# Substitutions in a nanobody against an expansin-like CBD domain

A loop phenylalanine was the landmark of this site on an expansin-like CBD domain-containing protein from flowering plants (Mesangiospermae). The binder was a 112-residue nanobody. Every structure and outcome here came from computer modelling, and none was measured.

Target: VNHVRVPCKYPGVNIAFRVDQGANPFYFKTLIEFEDDDGDLKAVALKEAGSGAWTPMAQDWGALWRLNNGRRLRAPFSLRLTSDSGRKLVVNNVIPANWKAGATYRSLVNYP

Starting nanobody: EVQLVESGGGLVQAGGSLRLSCVASGISIRHSNSAWYRQPPGNERDWVATIGRGETVYADSVKGRFTVSRDNAKNTLYLQMNSLEPEDTATYYCWDSRGPIWGQGTLVTVSS

In silico complex, binder last:
């Protein structure tokens, strides 16, 4: 009798969002760290509370992403992460309405 | 050569007032996103207020008591602090998005 191995799909990716010490309502910057090794991102976008629009963030270097477009940014924020392969991962409302500079926010999310 | 230098800190009685100054050199802060942060003894640095091109936003803890202003001719950011409370005791830091860059801080002590 052969043992049939059914692959376990782990449906989650653990992500830490380390908000920069110099972040404020007009200048949001975060380090995005994947618990797993595969964390290279080619794009990140931010969606504000009550908005249907995704606004591109600028990559300062490495895993550090920033948005300062001259407008007050309304939390909570959702972030959309696009890998080098083009896969998108949406982390809804990960930055809460009462967010603070220097804080770390964590989420467990699934690839679609 | 690029620096922000805070001044105006000191010892003040509860209920009193102080005005902090932040003189910028090597960059212009006209129309920039400038902010004040504070670090209470033994605690993390907290955002206090941000001034941008058409809007100023304050942390709830200081709203109504603190006012940020800018003198473009002097390239100087100000923080007027009124109705000071012992909880306002902290090192106050100036910050500007055009680096971004931090000042060295000025200590404010509010005695009861």
């Amino acid at each position: 009798v052969n043992h049939v191995r059914v692959p376990c799909k782990y449906p989650g990716v653990n992500i830490a969002f380390r908000v920069d010490q110099g972040a404020n309502p007009f200048y949001f910057k975060t380090l995005i760290e994947f618990e797993d090794d595969d964390g290279d991102l080619k794009a990140v976008a931010l969606k504000e509370a009550g908005s249907g629009a995704w606004t591109p963030m600028a990559q300062d270097w490495g895993a550090l992403w920033r948005l300062n477009n001259g407008r007050r940014l309304r939390a909570p924020f959702s972030l959309r992460l696009t890998s080098d392969s083009g896969r998108k991962l949406v982390v809804n409302n990960v930055i809460p309405a009462n967010w603070k500079a220097g804080a770390t926010y964590r989420s467990l999310v699934n690839y679609p | 050569e690029v620096q922000l230098v805070e001044s105006g800190g000191g010892l003040v009685q509860a209920g009193g007032s102080l005005r902090l100054s932040c003189v910028a050199s090597g960059i212009s802060i006209r129309h920039s996103n400038s902010a004040w942060y504070r670090q209470p003894p033994g605690n993390e640095r907290d955002w206090v207020a941000t001034i941008g091109r058409g809007e100023t936003v304050y942390a709830d803890s200081v709203k109504g008591r603190f006012t940020v202003s800018r003198d473009n001719a002097k390239n100087t950011l100000y923080l007027q602090m009124n109705s000071l409370e012992p909880e306002d005791t902290a090192t106050y830091y100036c910050w500007d998005s055009r680096g971004p860059i931090w000042g060295q801080g000025t200590l404010v002590t509010v005695s009861s």

Numbering is sequential along each chain, with no antibody scheme. That phenylalanine, F26, lay in the target's Q21–Y27 loop, which met both the CDRs and the framework of the nanobody. Each mutant was compared with the reference, meaning the best design so far.

## 1. P100E

The binder's P100, in CDR3, only grazed target Y27 and K29. Glutamate lowered predicted affinity sharply, and no reliable binding pose emerged. An acid near K29 looked reasonable, but proline's ring also restrains the backbone and may have held CDR3 in shape.

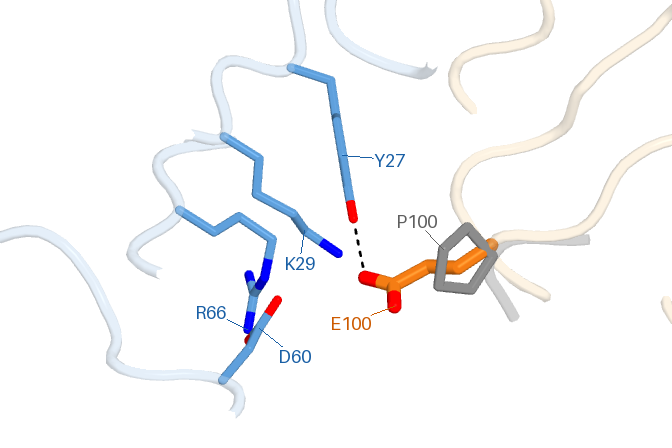
P100E near target Y27, K29, D60 and R66, with the old side chain gray, the new one orange and target residues blue. Throughout, dashed lines are the polar contacts of just the one model drawn; a bond that most other predictions lack is treated as absent in the text.

## 2. E55D

In CDR2, binder E55 lay against target F26 and R72 and formed a salt bridge with the arginine. Computed binding went down with aspartate. D55 kept F26 but lost R72, probably because it offered the same charge on a side chain one carbon shorter.

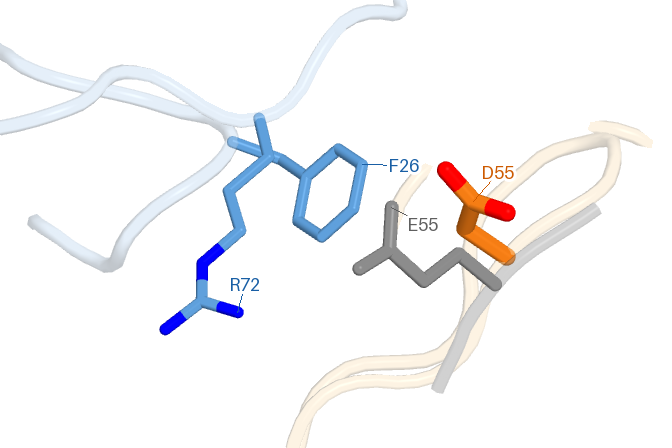
E55D with target F26 and R72.

## 3. V57M

Binder V57, also in CDR2, rested against target F26 and R72. The modelled interaction got weaker with methionine. M57 added target P25, while the binder's E55 lost its salt bridge to R72. A long, flexible chain may have fitted less neatly than compact valine.

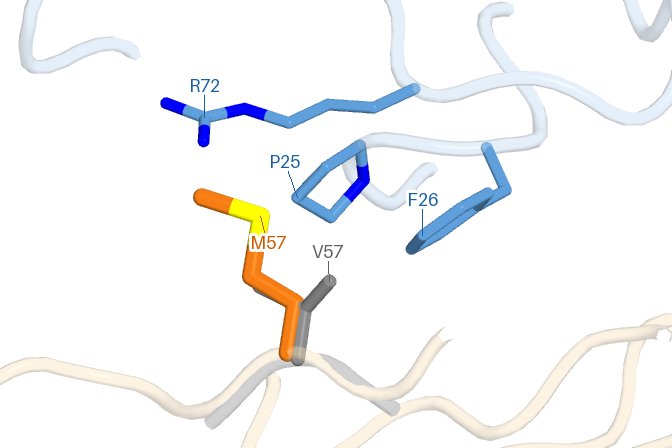
V57M with target P25, F26 and R72.

## 4. V57E

Here an acid replaced the same valine beside target F26 and R72. Predicted affinity was lower. E57 touched P25, F26 and R72 and made its own salt bridge to R72, and binder N33 gained a hydrogen bond to the F26 backbone. However, E55 lost R72 entirely. The bridge had merely moved, apparently at the price of a well-fitting nonpolar side chain.

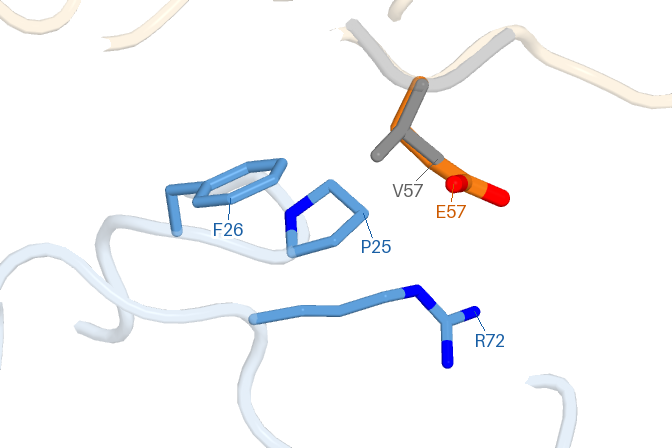
V57E with target P25, F26 and R72.

## 5. W95V

Binder W95, in CDR3, lay against target G22 and Y27. With valine, computed binding fell steeply, and the model could not place the nanobody with confidence. Glycine leaves its backbone exposed to a flat ring, and valine was presumably too small to cover that surface and reach Y27.

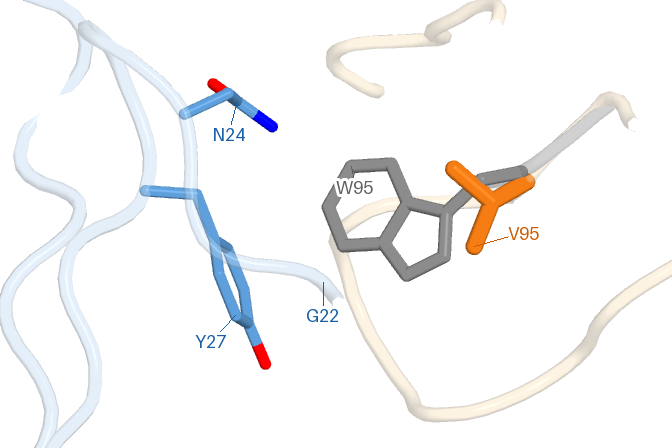
W95V laid onto the reference pose, with target G22, N24 and Y27.

## 6. W95L

Leucine, a larger aliphatic residue, next replaced the tryptophan that spanned target G22 and Y27. The modelled interaction became much weaker, with no dependable pose. Hydrophobicity alone did not seem to stand in for the broad indole ring.

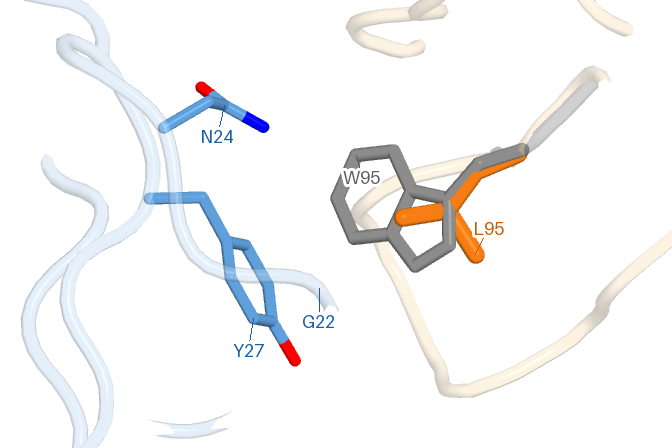
W95L laid onto the reference pose, with target G22, N24 and Y27.

## 7. V57I

This substitution added one carbon to the binder valine touching target F26 and R72. Computed binding dropped. I57 kept both and reached P25, but binder W95 lost contact with target G22. Even a little extra bulk may have shifted how the nanobody sat.

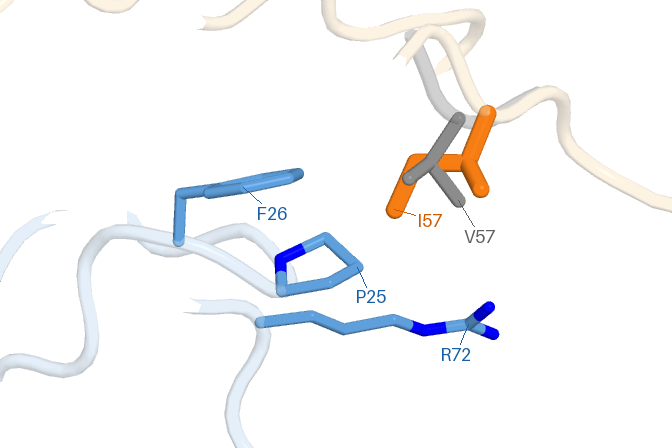
V57I with target P25, F26 and R72.

## 8. E55R

Arginine reversed the charge of binder E55, which touched target F26 and paired with R72. Predicted affinity was far lower, and the docking became uncertain. Repulsion from R72 was the likely cause, and would explain why this cost more than shortening the acid.

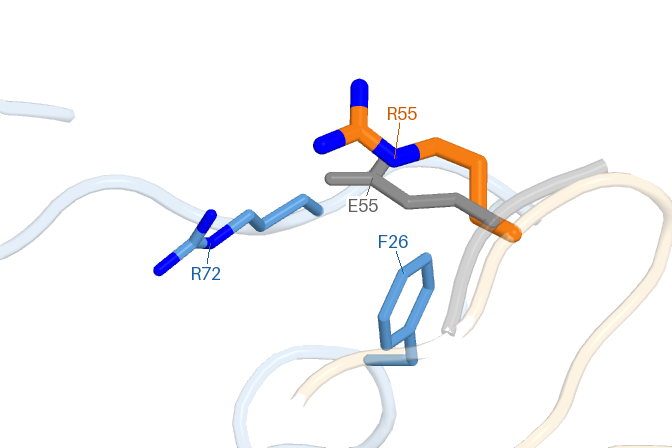
E55R laid onto the reference pose, with target F26 and R72.

## 9. T50L

The binder's T50, in CDR2, hydrogen-bonded to target N24 and nestled against N24 and F26. Leucine made the modelled interaction much weaker. L50 touched N24, P25 and F26 but could not form the hydrogen bond. Elsewhere, the backbone of binder R45 gained a hydrogen bond to target Q21, while binder W102 lost contact with Q21. Leucine probably both deprived N24 of a polar partner and crowded the loop.

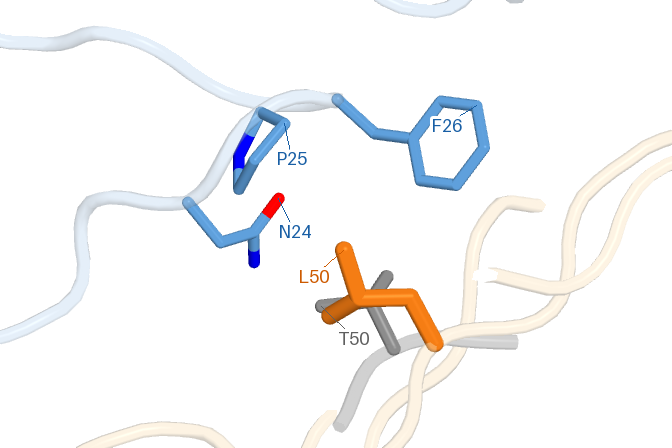
T50L with target N24, P25 and F26.

## 10. P100G

Glycine replaced the binder proline that brushed target Y27 and K29. Computed binding went down a long way, leaving no trustworthy pose. So faint a contact hardly explained the loss, which pointed again to proline's restraint of the CDR3 backbone.

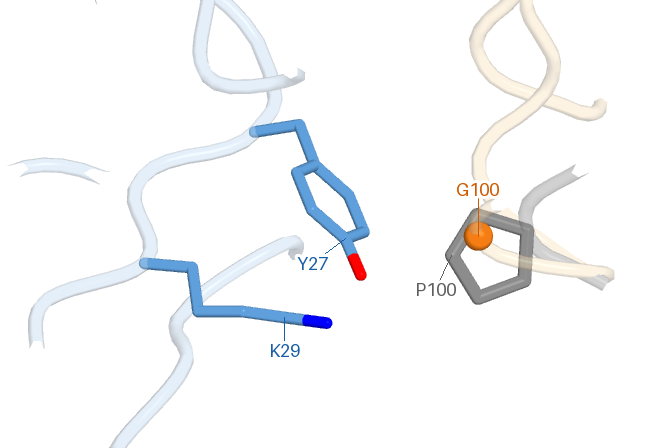
P100G with target Y27 and K29.

## 11. W95M

Flexible methionine took the place of the binder tryptophan on target G22 and Y27. Predicted affinity was much lower, and the model settled on no convincing complex. Together with valine and leucine, this suggested a need for a large, flat side chain, though no other aromatic was tried.

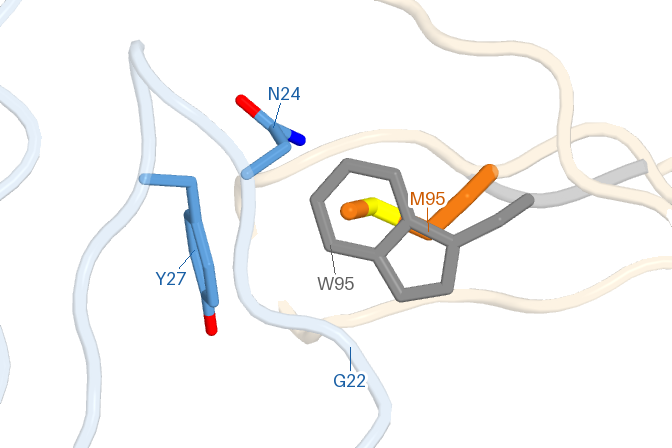
W95M with target G22, N24 and Y27.

## 12. V57T

Threonine kept the shape of binder V57, next to target F26 and R72, but swapped a methyl for a hydroxyl. The modelled interaction weakened greatly, and no pose could be trusted. The position seemed to prefer something both small and nonpolar, although the contacts did not explain why threonine fared worse than glutamate.

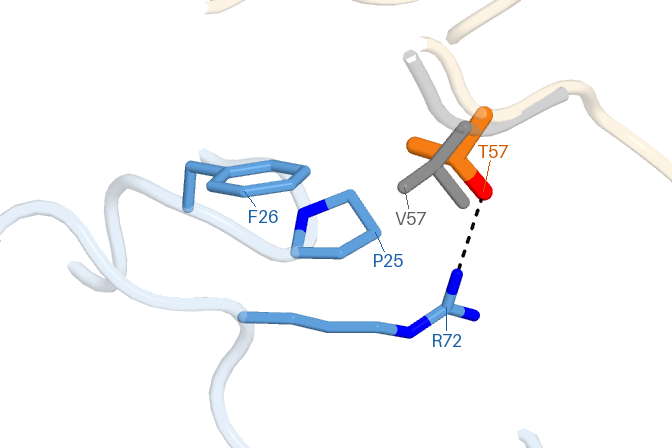
V57T with target P25, F26 and R72.

## 13. G52L

Binder G52, in CDR2, had no consistent contact with the target. With leucine, predicted affinity was higher, and this mutant became the reference. L52 lay against target F26 and G70, and binder V57 now reached P25. Leucine likely filled vacant space beside the phenyl ring. Binder E55 lost its contact and salt bridge with R72, so that pairing was evidently dispensable in this setting.

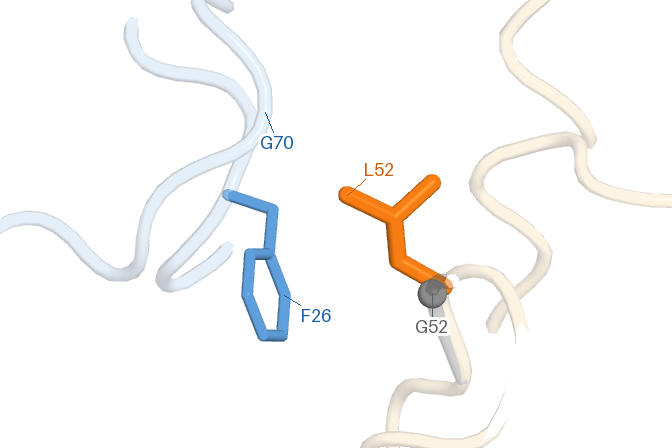
G52L with target F26 and G70.

## 14. N33V

In the G52L reference, binder N33 in CDR1 hydrogen-bonded to target N24. Computed binding went up with valine, and G52L+N33V became the reference. V33 traded the hydrogen bond for contact with F26. A small nonpolar group probably suited the ring better, and N24 still had binder Y37 and T50 as polar partners.

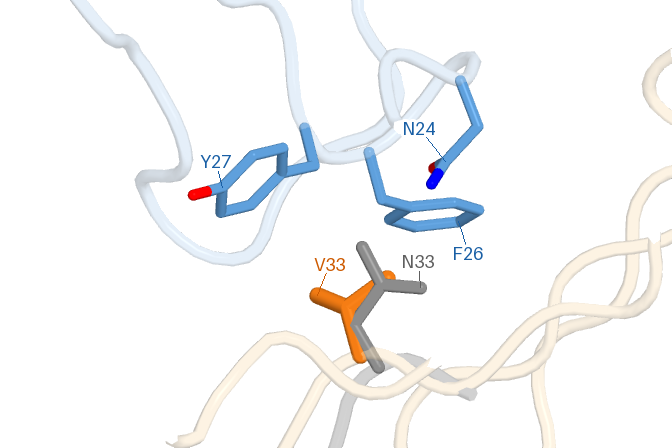
N33V with target N24, F26 and Y27.

## 15. P100R

On the G52L+N33V background, arginine replaced binder P100, still in faint contact with target Y27 and K29. The modelled interaction got far weaker. R100 formed a salt bridge with target D60 but sat close to the positive charges of K29 and R66. Repulsion may have contributed, yet acidic, basic and neutral replacements had all fared badly, making the loss of proline the likelier shared cause.

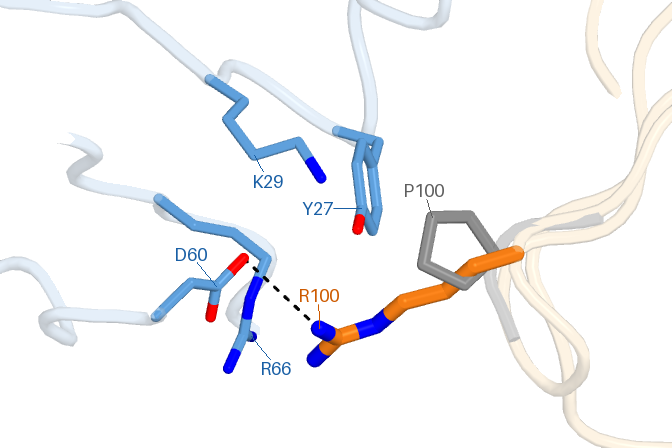
P100R with target Y27, K29, D60 and R66.

## 16. V33F

Phenylalanine enlarged binder V33, which touched target F26. Predicted affinity fell sharply, and the nanobody's placement was no longer credible. Aromatic rings can stack well, but this space probably had room only for a small side chain.

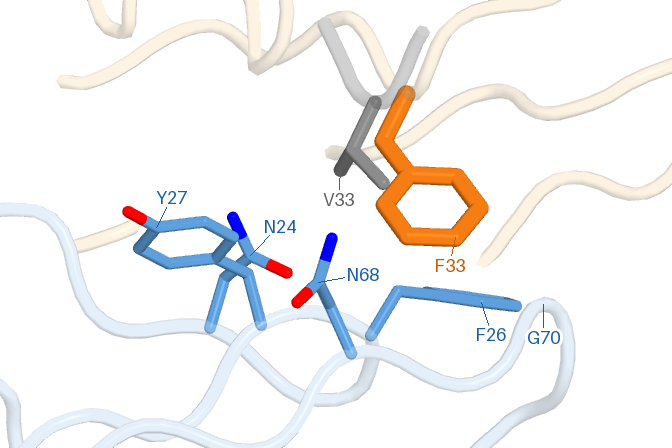
V33F with target N24, F26, Y27, N68 and G70.

## The resulting design and what the target wants

The best design was G52L+N33V, with a confidently modelled interface and much higher predicted affinity than the starting nanobody.

Final sequence: EVQLVESGGGLVQAGGSLRLSCVASGISIRHSVSAWYRQPPGNERDWVATILRGETVYADSVKGRFTVSRDNAKNTLYLQMNSLEPEDTATYYCWDSRGPIWGQGTLVTVSS

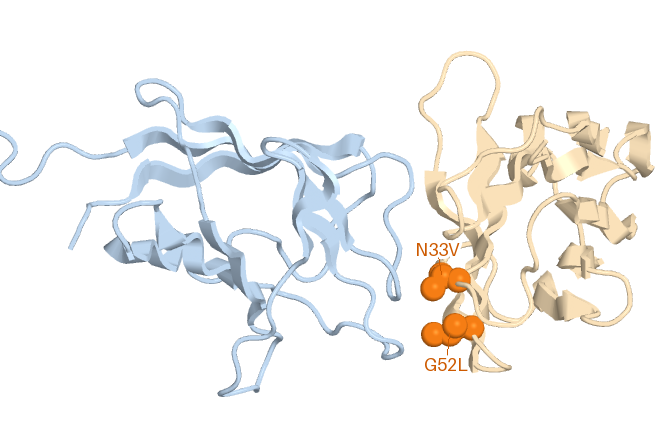
The final complex, with the target pale blue, the binder pale orange and the side chains that differ from the start as orange spheres.

The predictions favored a snug, mostly nonpolar collar around target F26: small V33, L52 reaching toward G70, and V57, which outdid both longer and more polar replacements. Target N24 appeared to need a small hydrogen-bonding partner at binder position 50. Position 55 did best as glutamate, even though the final design lacked its salt bridge.

In CDR3, they favored the broad ring of W95 against target G22 and Y27, and proline at 100 despite its slight contact. Binder Y37 hydrogen-bonded to N24 and the G22 and A23 backbone, while W47 covered N24 and P25, S97 met Y27, and W102 met Q21 and G22. These positions were never varied, so their preferences remained untested.

The changes to avoid, going by the predictions, were extra bulk at 33, 50 or 57, polarity at 57, a shorter acid or a positive charge at 55, an aliphatic residue at 95, and removal of P100.